Q: The target is the bacterial ethanolamine utilization protein EutN: MQLAKVIGSVVSTQKSASLLGKKLMVITWVNLDGSGPAQNEKLEEIAVDSVGAGVGELVLVTRGSSARKIFPEPNQAIDLAIVGIIDTIDRF

The starting nanobody is: QVQLQESGGGLVQPGGSLRLSCIASGRTFRINLVGWFRQVPGKERTFVSGIDWESGIAYYVNSVKGRFTISRDRAKNTVYLQMNSLKPEDTAVYYCAANDKETYDDYWGQGTQVTVSS

Predicted structure:
């Protein structure tokens, strides 16, 4: 799981049955302190939103098999999932 | 090789408190982030709160802000979730998850039931 910022949404006319009723969001990875794009990460990626995240929000994203565990049914089409909208970061 | 064990769940009245614990054993990796998730049957598992293992920076979702406090004890390999002012909406199975700093893989506990009911 990693922090990301939502920078856009994807309008898709084609979804697998496992993605029906879910939004696809464009994200960029950020550091754990919420700063900047994370080093050595792909600049933009697509994640399935399970929590109603909006553009500009800080989110937690899970990968691979962990992303597929988020849903009540097995879902092999999901590589990245938004699992929470971060409201508060307690650092200083 | 990593095993996570949650404890501290139970039945509590609205307005009550519980403290969840998550103990990591068999650790063979550097912990990046540890978090709590919750799931109601038939719904997606959703993030509740997390903590950066090294720095202690804590993260909260809006629905638990001001009611829940996450902390960790690095010497005991334990993460805590203090849950105060519990509401019926907090009823769920609570899962602990730890993120591997090198691989970004997550390891999951088996879950502990929290039930808030009068």
């Amino acid at each position: 799981m990693q922090l990301a910022k939502v920078i856009g949404s994807v309008v898709s006319t084609q979804k697998s049955a496992s993605l029906l009723g879910k939004k696809l969001m464009v994200i960029t990875w950020v550091n754990l302190d919420g700063s900047g794009p994370a080093q050595n990460e792909k600049l933009e990626e697509i994640a399935v939103d399970s929590v109603g995240a909006g553009v500009g929000e800080l989110v937690l994203v899970t990968r691979g098999s962990s992303a597929r565990k988020i849903f009540p049914e097995p879902n092999q089409a999901i590589d990245l999932a938004i699992v929470g909208i971060i409201d508060t970061i307690d650092r200083f | 090789q990593v095993q996570l064990q949650e404890s501290g769940g139970g039945l509590v009245q609205p307005g009550g408190s519980l403290r969840l614990s998550c103990i990591a054993s068999g650790r063979t990796f550097r912990i990046n982030l540890v978090g709590w998730f919750r799931q109601v049957p038939g719904k997606e598992r959703t993030f509740v709160s997390g903590i950066d293992w090294e720095s202690g920076i804590a993260y909260y979702v809006n629905s638990v802000k001001g009611r829940f406090t996450i902390s960790r004890d690095r010497a005991k390999n334990t993460v805590y979730l203090q849950m105060n002012s519990l509401k019926p909406e907090d009823t769920a199975v609570y899962y602990c998850a730890a993120n591997d700093k090198e691989t970004y893989d997550d390891y999951w506990g088996q879950g502990t039931q929290v039930t808030v009911s009068s």

With each chain numbered sequentially, how does the binder sit?

A: Its framework residues Phe37 and Phe47 cover a hydrophobic patch around target Val83. CDR2 and the adjoining framework run along target residues 86 to 91, while CDR3 gathers around the target's Met1. All structures here are computed, as is every verdict on whether a mutation strengthens binding, weakens it or leaves it alone.

Q: What does Y59G, in CDR2, do?

A: Predicted affinity falls. Tyr59 packs against target Leu3, Ile86 and Ile89 and hydrogen-bonds to the backbone of target Leu32. Glycine gives this up, probably leaving a hydrophobic surface uncovered.

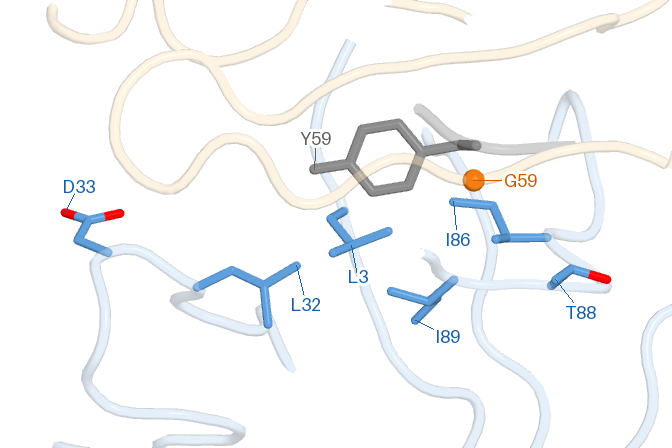
Y59G near target Leu3, Leu32, Ile86 and Ile89, with the old side chain gray, the new residue orange and target residues blue. Dashes in these pictures mark polar contacts in a single prediction; some don't hold up in repeat predictions, and the text doesn't count them.

Q: And A58F+A97R+N99V, spanning CDR2 and CDR3?

A: A large predicted loss. Originally, Ala58 makes a backbone hydrogen bond with target Asp90, Ala97 grazes target Met1, and Asn99 packs against it. The variant has no reliable placement, so its contacts cannot single out a cause.

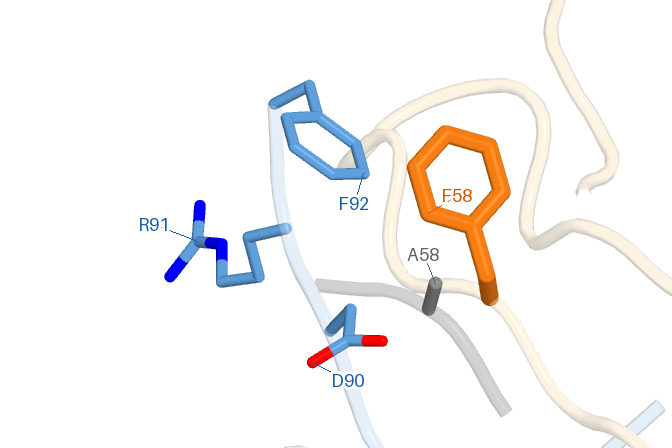
A58F beside target Asp90, Arg91 and Phe92.

Q: What about L33V+A58T+A98M?

A: This gives a predicted loss. Leu33, in CDR1, rests on target Met1, which Ala98 just brushes. Shortening one and enlarging the other might spoil that fit, but the binding geometry is too uncertain to tell.

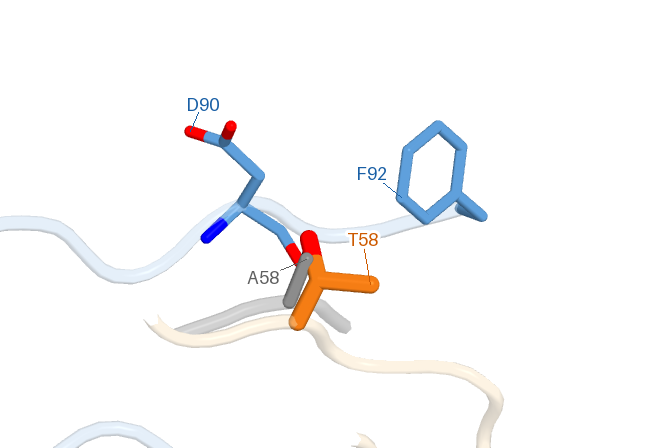
A58T beside target Asp90 and Phe92.

Q: How does A58K+Y59N+A97Y fare?

A: Predicted affinity falls sharply, and no dependable pose emerges. Small, polar asparagine is unlikely to replace Tyr59's hydrophobic packing, though the other mutations may contribute.

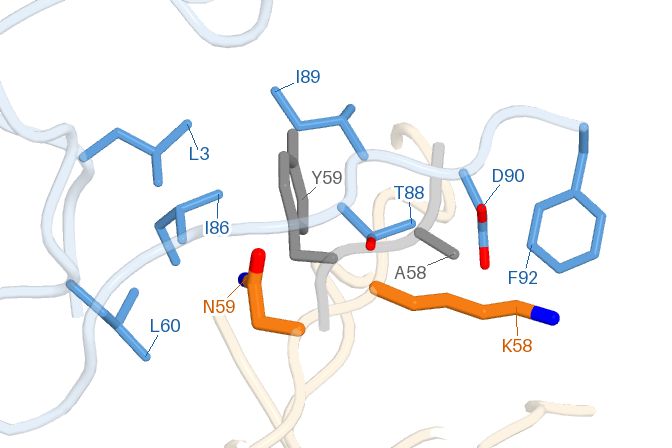
Y59N and A58K near target Leu3, Ile86, Ile89 and Asp90.

Q: What does A97W do alone?

A: It brings a predicted loss. Tryptophan packs against target Met1, which alanine hardly reaches, but framework Glu44 trades its packing on target Ser50, Ile70 and Phe71 for a salt bridge to Lys22. The bulk may shift how the binder sits.

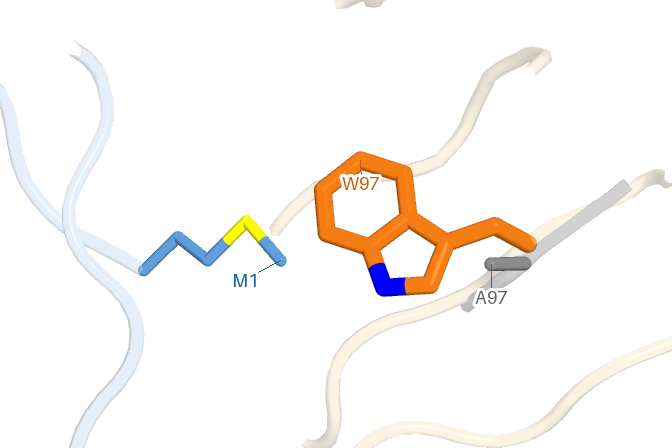
A97W beside target Met1, with the old binder laid onto the new pose.

Q: And A58K alone?

A: Predicted affinity is about level, so the starting design remains the incumbent. The hydrogen bond to target Asp90 survives, as suits a bond made by the backbone rather than the side chain.

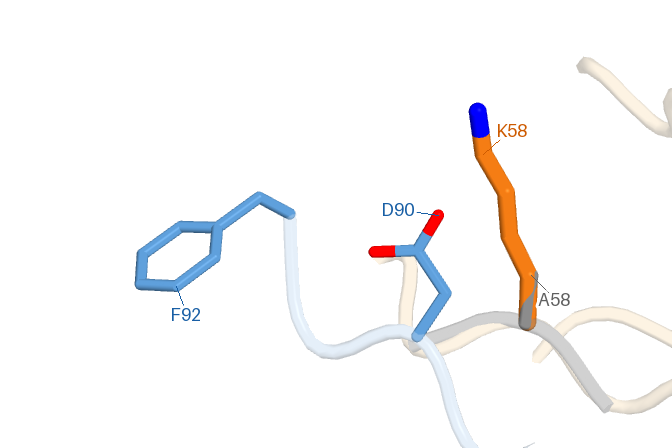
A58K beside target Asp90 and Phe92.

Q: What happens with N99I, in CDR3?

A: Predicted affinity drops. Asn99 lies against target Met1, and with isoleucine the complex cannot be modelled convincingly. Its branched, nonpolar side chain may fit poorly by the target's polar amino terminus.

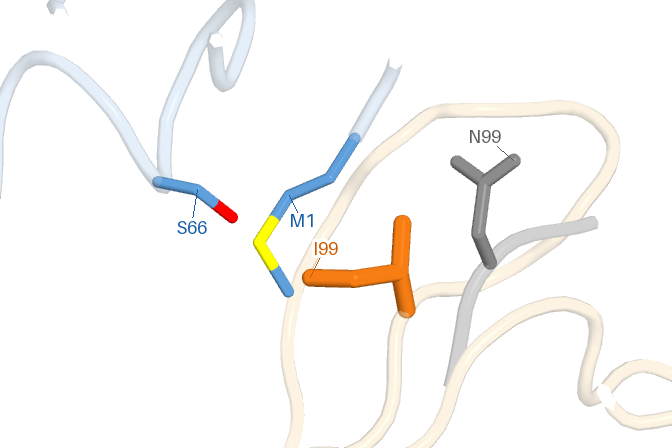
N99I near target Met1 and Ser66.

Q: What about E54K+A58K+D105E?

A: A predicted gain, making this the incumbent. Lys58 keeps the backbone bond and now also packs against target Asp90. Glu105 skims target Ser65, while position 54 still has no stable contact. Elsewhere, binder Glu44 forms a salt bridge with target Lys22, and binder Asp52 meets target Leu32. Added positive charge in CDR2 may suit the nearby target aspartates, but A58K alone is neutral and neither companion is isolated.

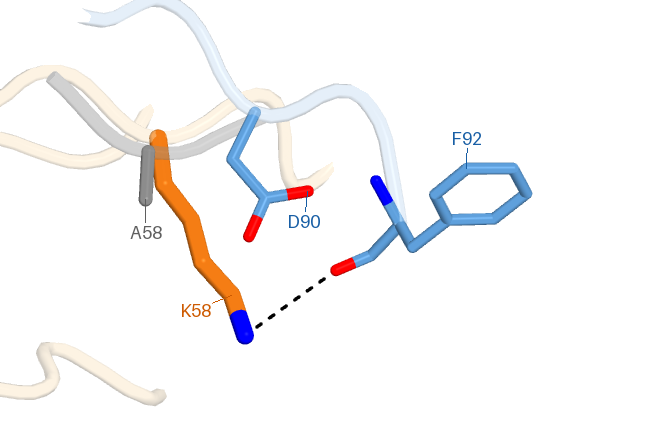
A58K, as part of the combination, beside target Asp90 and Phe92.

Q: On that incumbent, what does F29D do?

A: Predicted affinity barely moves, and the mutation is not kept. Neither side chain at this CDR1 position holds a contact with the target. Glu44's salt bridge disappears at no evident cost.

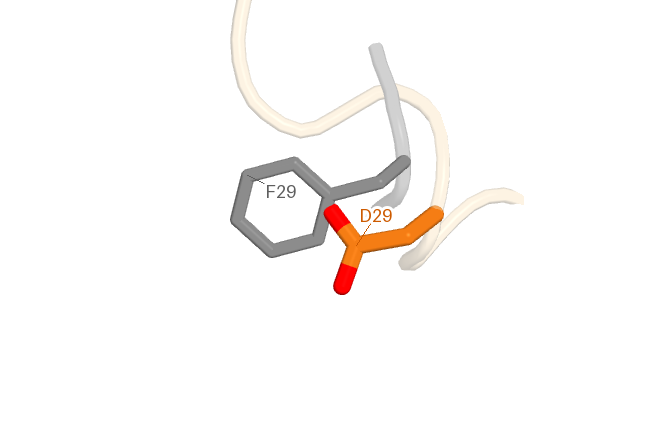
F29D, with no target residue close enough to draw.

Q: How about G56K+N99Y+D106E?

A: The predicted loss is large. Lys56 engages target Phe92, which glycine only grazes, and Tyr99 packs on and hydrogen-bonds to target Met1. However, Glu106 abandons aspartate's hold on Met1 for a hydrogen bond to target Thr62, and binder Asp52 and Tyr59 stop packing on target Leu32. These losses plausibly outweigh the additions.

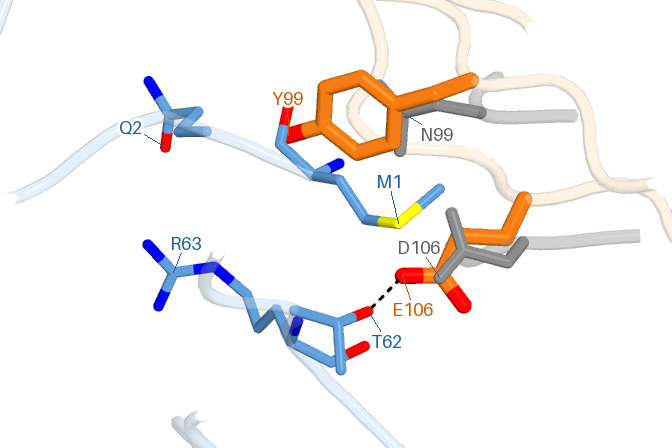
D106E and N99Y near target Met1, Gln2, Thr62 and Arg63.

Q: And K58R+Y59E+E105Y?

A: Predicted affinity falls steeply, with no trustworthy pose. Glu59 would put a charge against the hydrophobic target residues that tyrosine covers, a likely cost, though not separable from the other mutations.

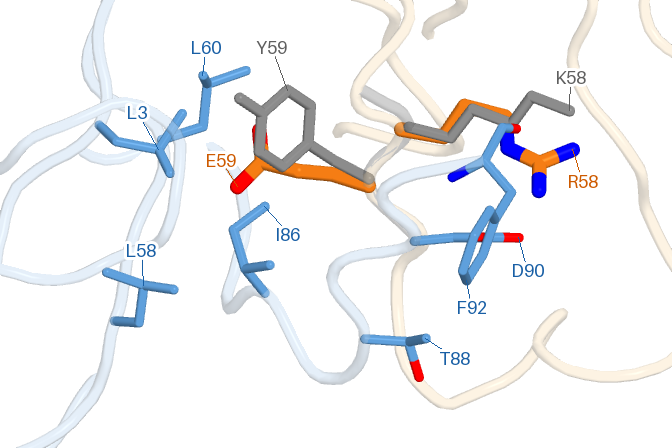
Y59E and K58R near target Leu3, Ile86 and Asp90, with the variant laid onto the earlier design's pose.

Q: What comes of L33M+S55R+K58N?

A: There is no clear predicted change, so the incumbent stays. Met33 keeps leucine's contact with target Met1 and adds Leu60. Arg55 loses serine's faint touch on target Leu32, and Asn58 retains the backbone bond to target Asp90 without lysine's packing. Small effects may cancel.

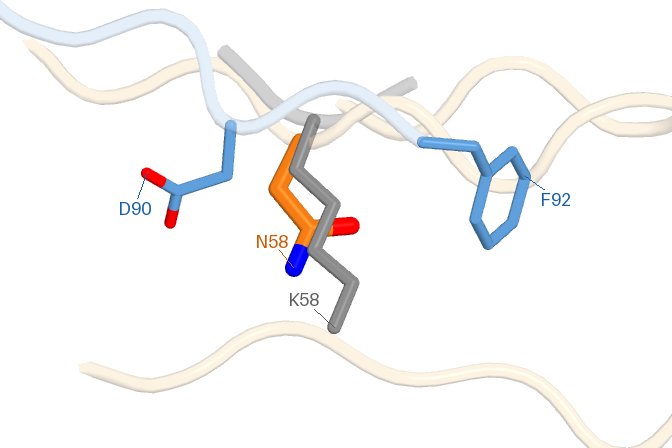
K58N beside target Asp90 and Phe92.

Q: What about K58T+E105D+D106L?

A: It comes out as a predicted loss. Asp105 gains hydrogen bonds to target Ser65 and Ser66, and Leu106 packs on target Met1 and Ser66. But aspartate's bond from position 106 to the Met1 backbone goes, as does packing by residue 58 on target Asp90 and by Tyr59 on target Leu3. Which matters most is unresolved.

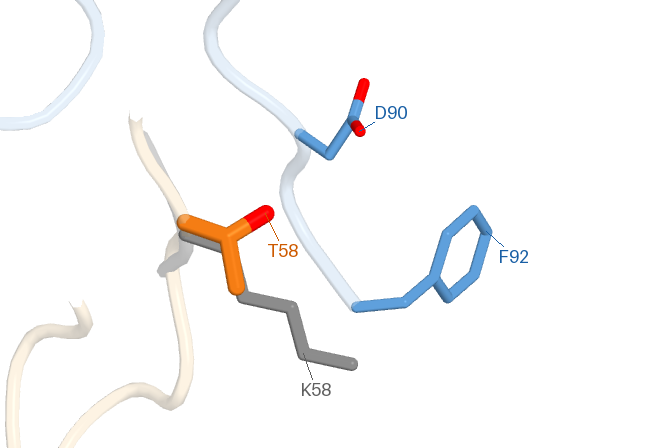
K58T beside target Asp90 and Phe92.

Q: What does N32Q, in CDR1, do?

A: Predicted affinity rises, and this becomes the incumbent. Binder Asn32 has no lasting contact, whereas glutamine, one methylene longer, packs against target Leu32. Binder Asn99 also gains a hydrogen bond to the target's Met1 backbone. The extra reach probably explains the benefit.

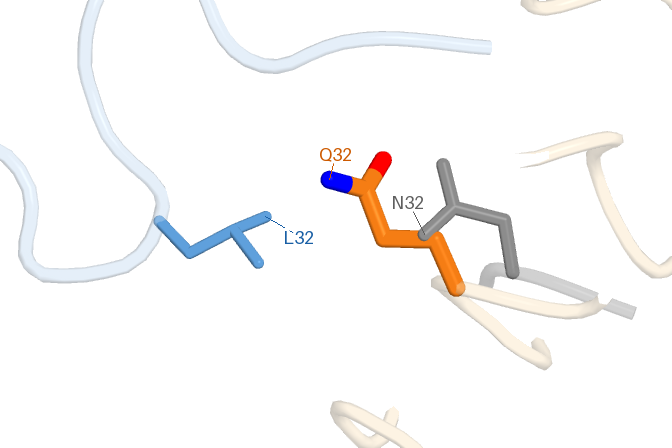
Binder mutation N32Q beside target Leu32.

Q: And I57Y+Y59F+Y104I?

A: A predicted loss. Tyr57 packs on target Asp33 and Arg91, which isoleucine only skims. Phe59 preserves the ring's packing but lacks the hydroxyl that bonds to target Leu32. Ile104 moves to target Arg63, surrendering tyrosine's packing on Gln2 and backbone bond with Met1. Either lost bond could matter.

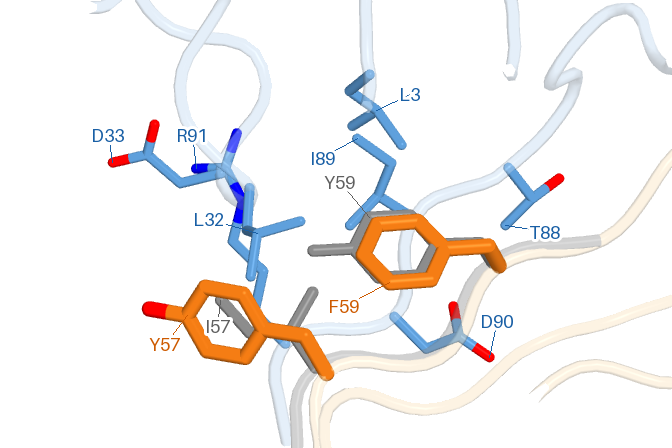
Y59F and I57Y near target Leu3, Leu32, Asp33 and Arg91.

Q: How does Y59W fare?

A: Predicted affinity declines. Tryptophan still hydrogen-bonds to target Leu32 and packs on Leu32, Ile86 and Ile89, but misses Leu3. This suggests that ring shape matters as well as hydrophobicity.

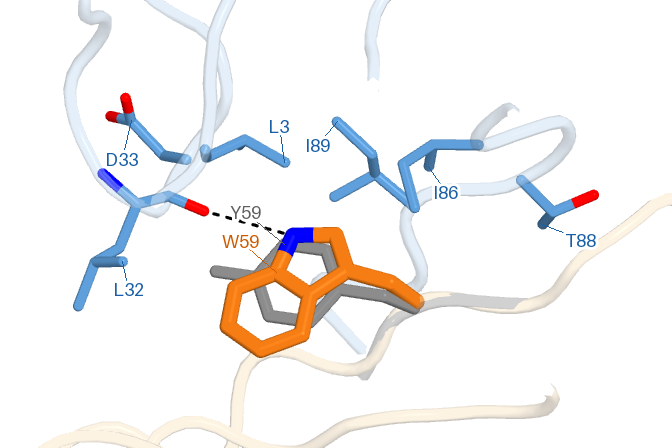
Y59W near target Leu3, Leu32, Ile86 and Ile89.

Q: Which design is best overall?

A: The one carrying N32Q+E54K+A58K+D105E, a large predicted gain over the start, with an interface modelled at moderate confidence. Its sequence is: QVQLQESGGGLVQPGGSLRLSCIASGRTFRIQLVGWFRQVPGKERTFVSGIDWKSGIKYYVNSVKGRFTISRDRAKNTVYLQMNSLKPEDTAVYYCAANDKETYEDYWGQGTQVTVSS

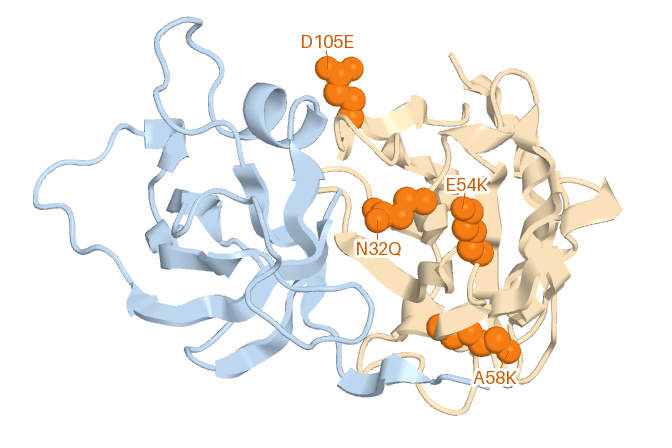
The final complex, with the target pale blue, the binder pale orange and the side chains that differ from the start as orange spheres.

Q: What does this target want from a binder?

A: The predictions favor tyrosine at binder position 59, covering target Leu3, Leu32, Ile86 and Ile89 while donating a hydrogen bond, and glutamine at 32 to reach target Leu32. Framework Phe37 and Phe47, never varied, cover target Leu60 and Val83. Positions 58 and 60 bond through their backbones to target Asp90, Asp87 and Thr88, and 58 accommodates lysine or asparagine. Around target Met1, the preference is for hydrophobic packing at 33, with Asn99, Tyr104 and Asp106 bonding to its backbone.

The predictions argue against replacing Tyr59, adding bulk at 97 or putting isoleucine at 99. Combinations that replace Asp106 or Tyr104 also fare worse, even when they make new contacts.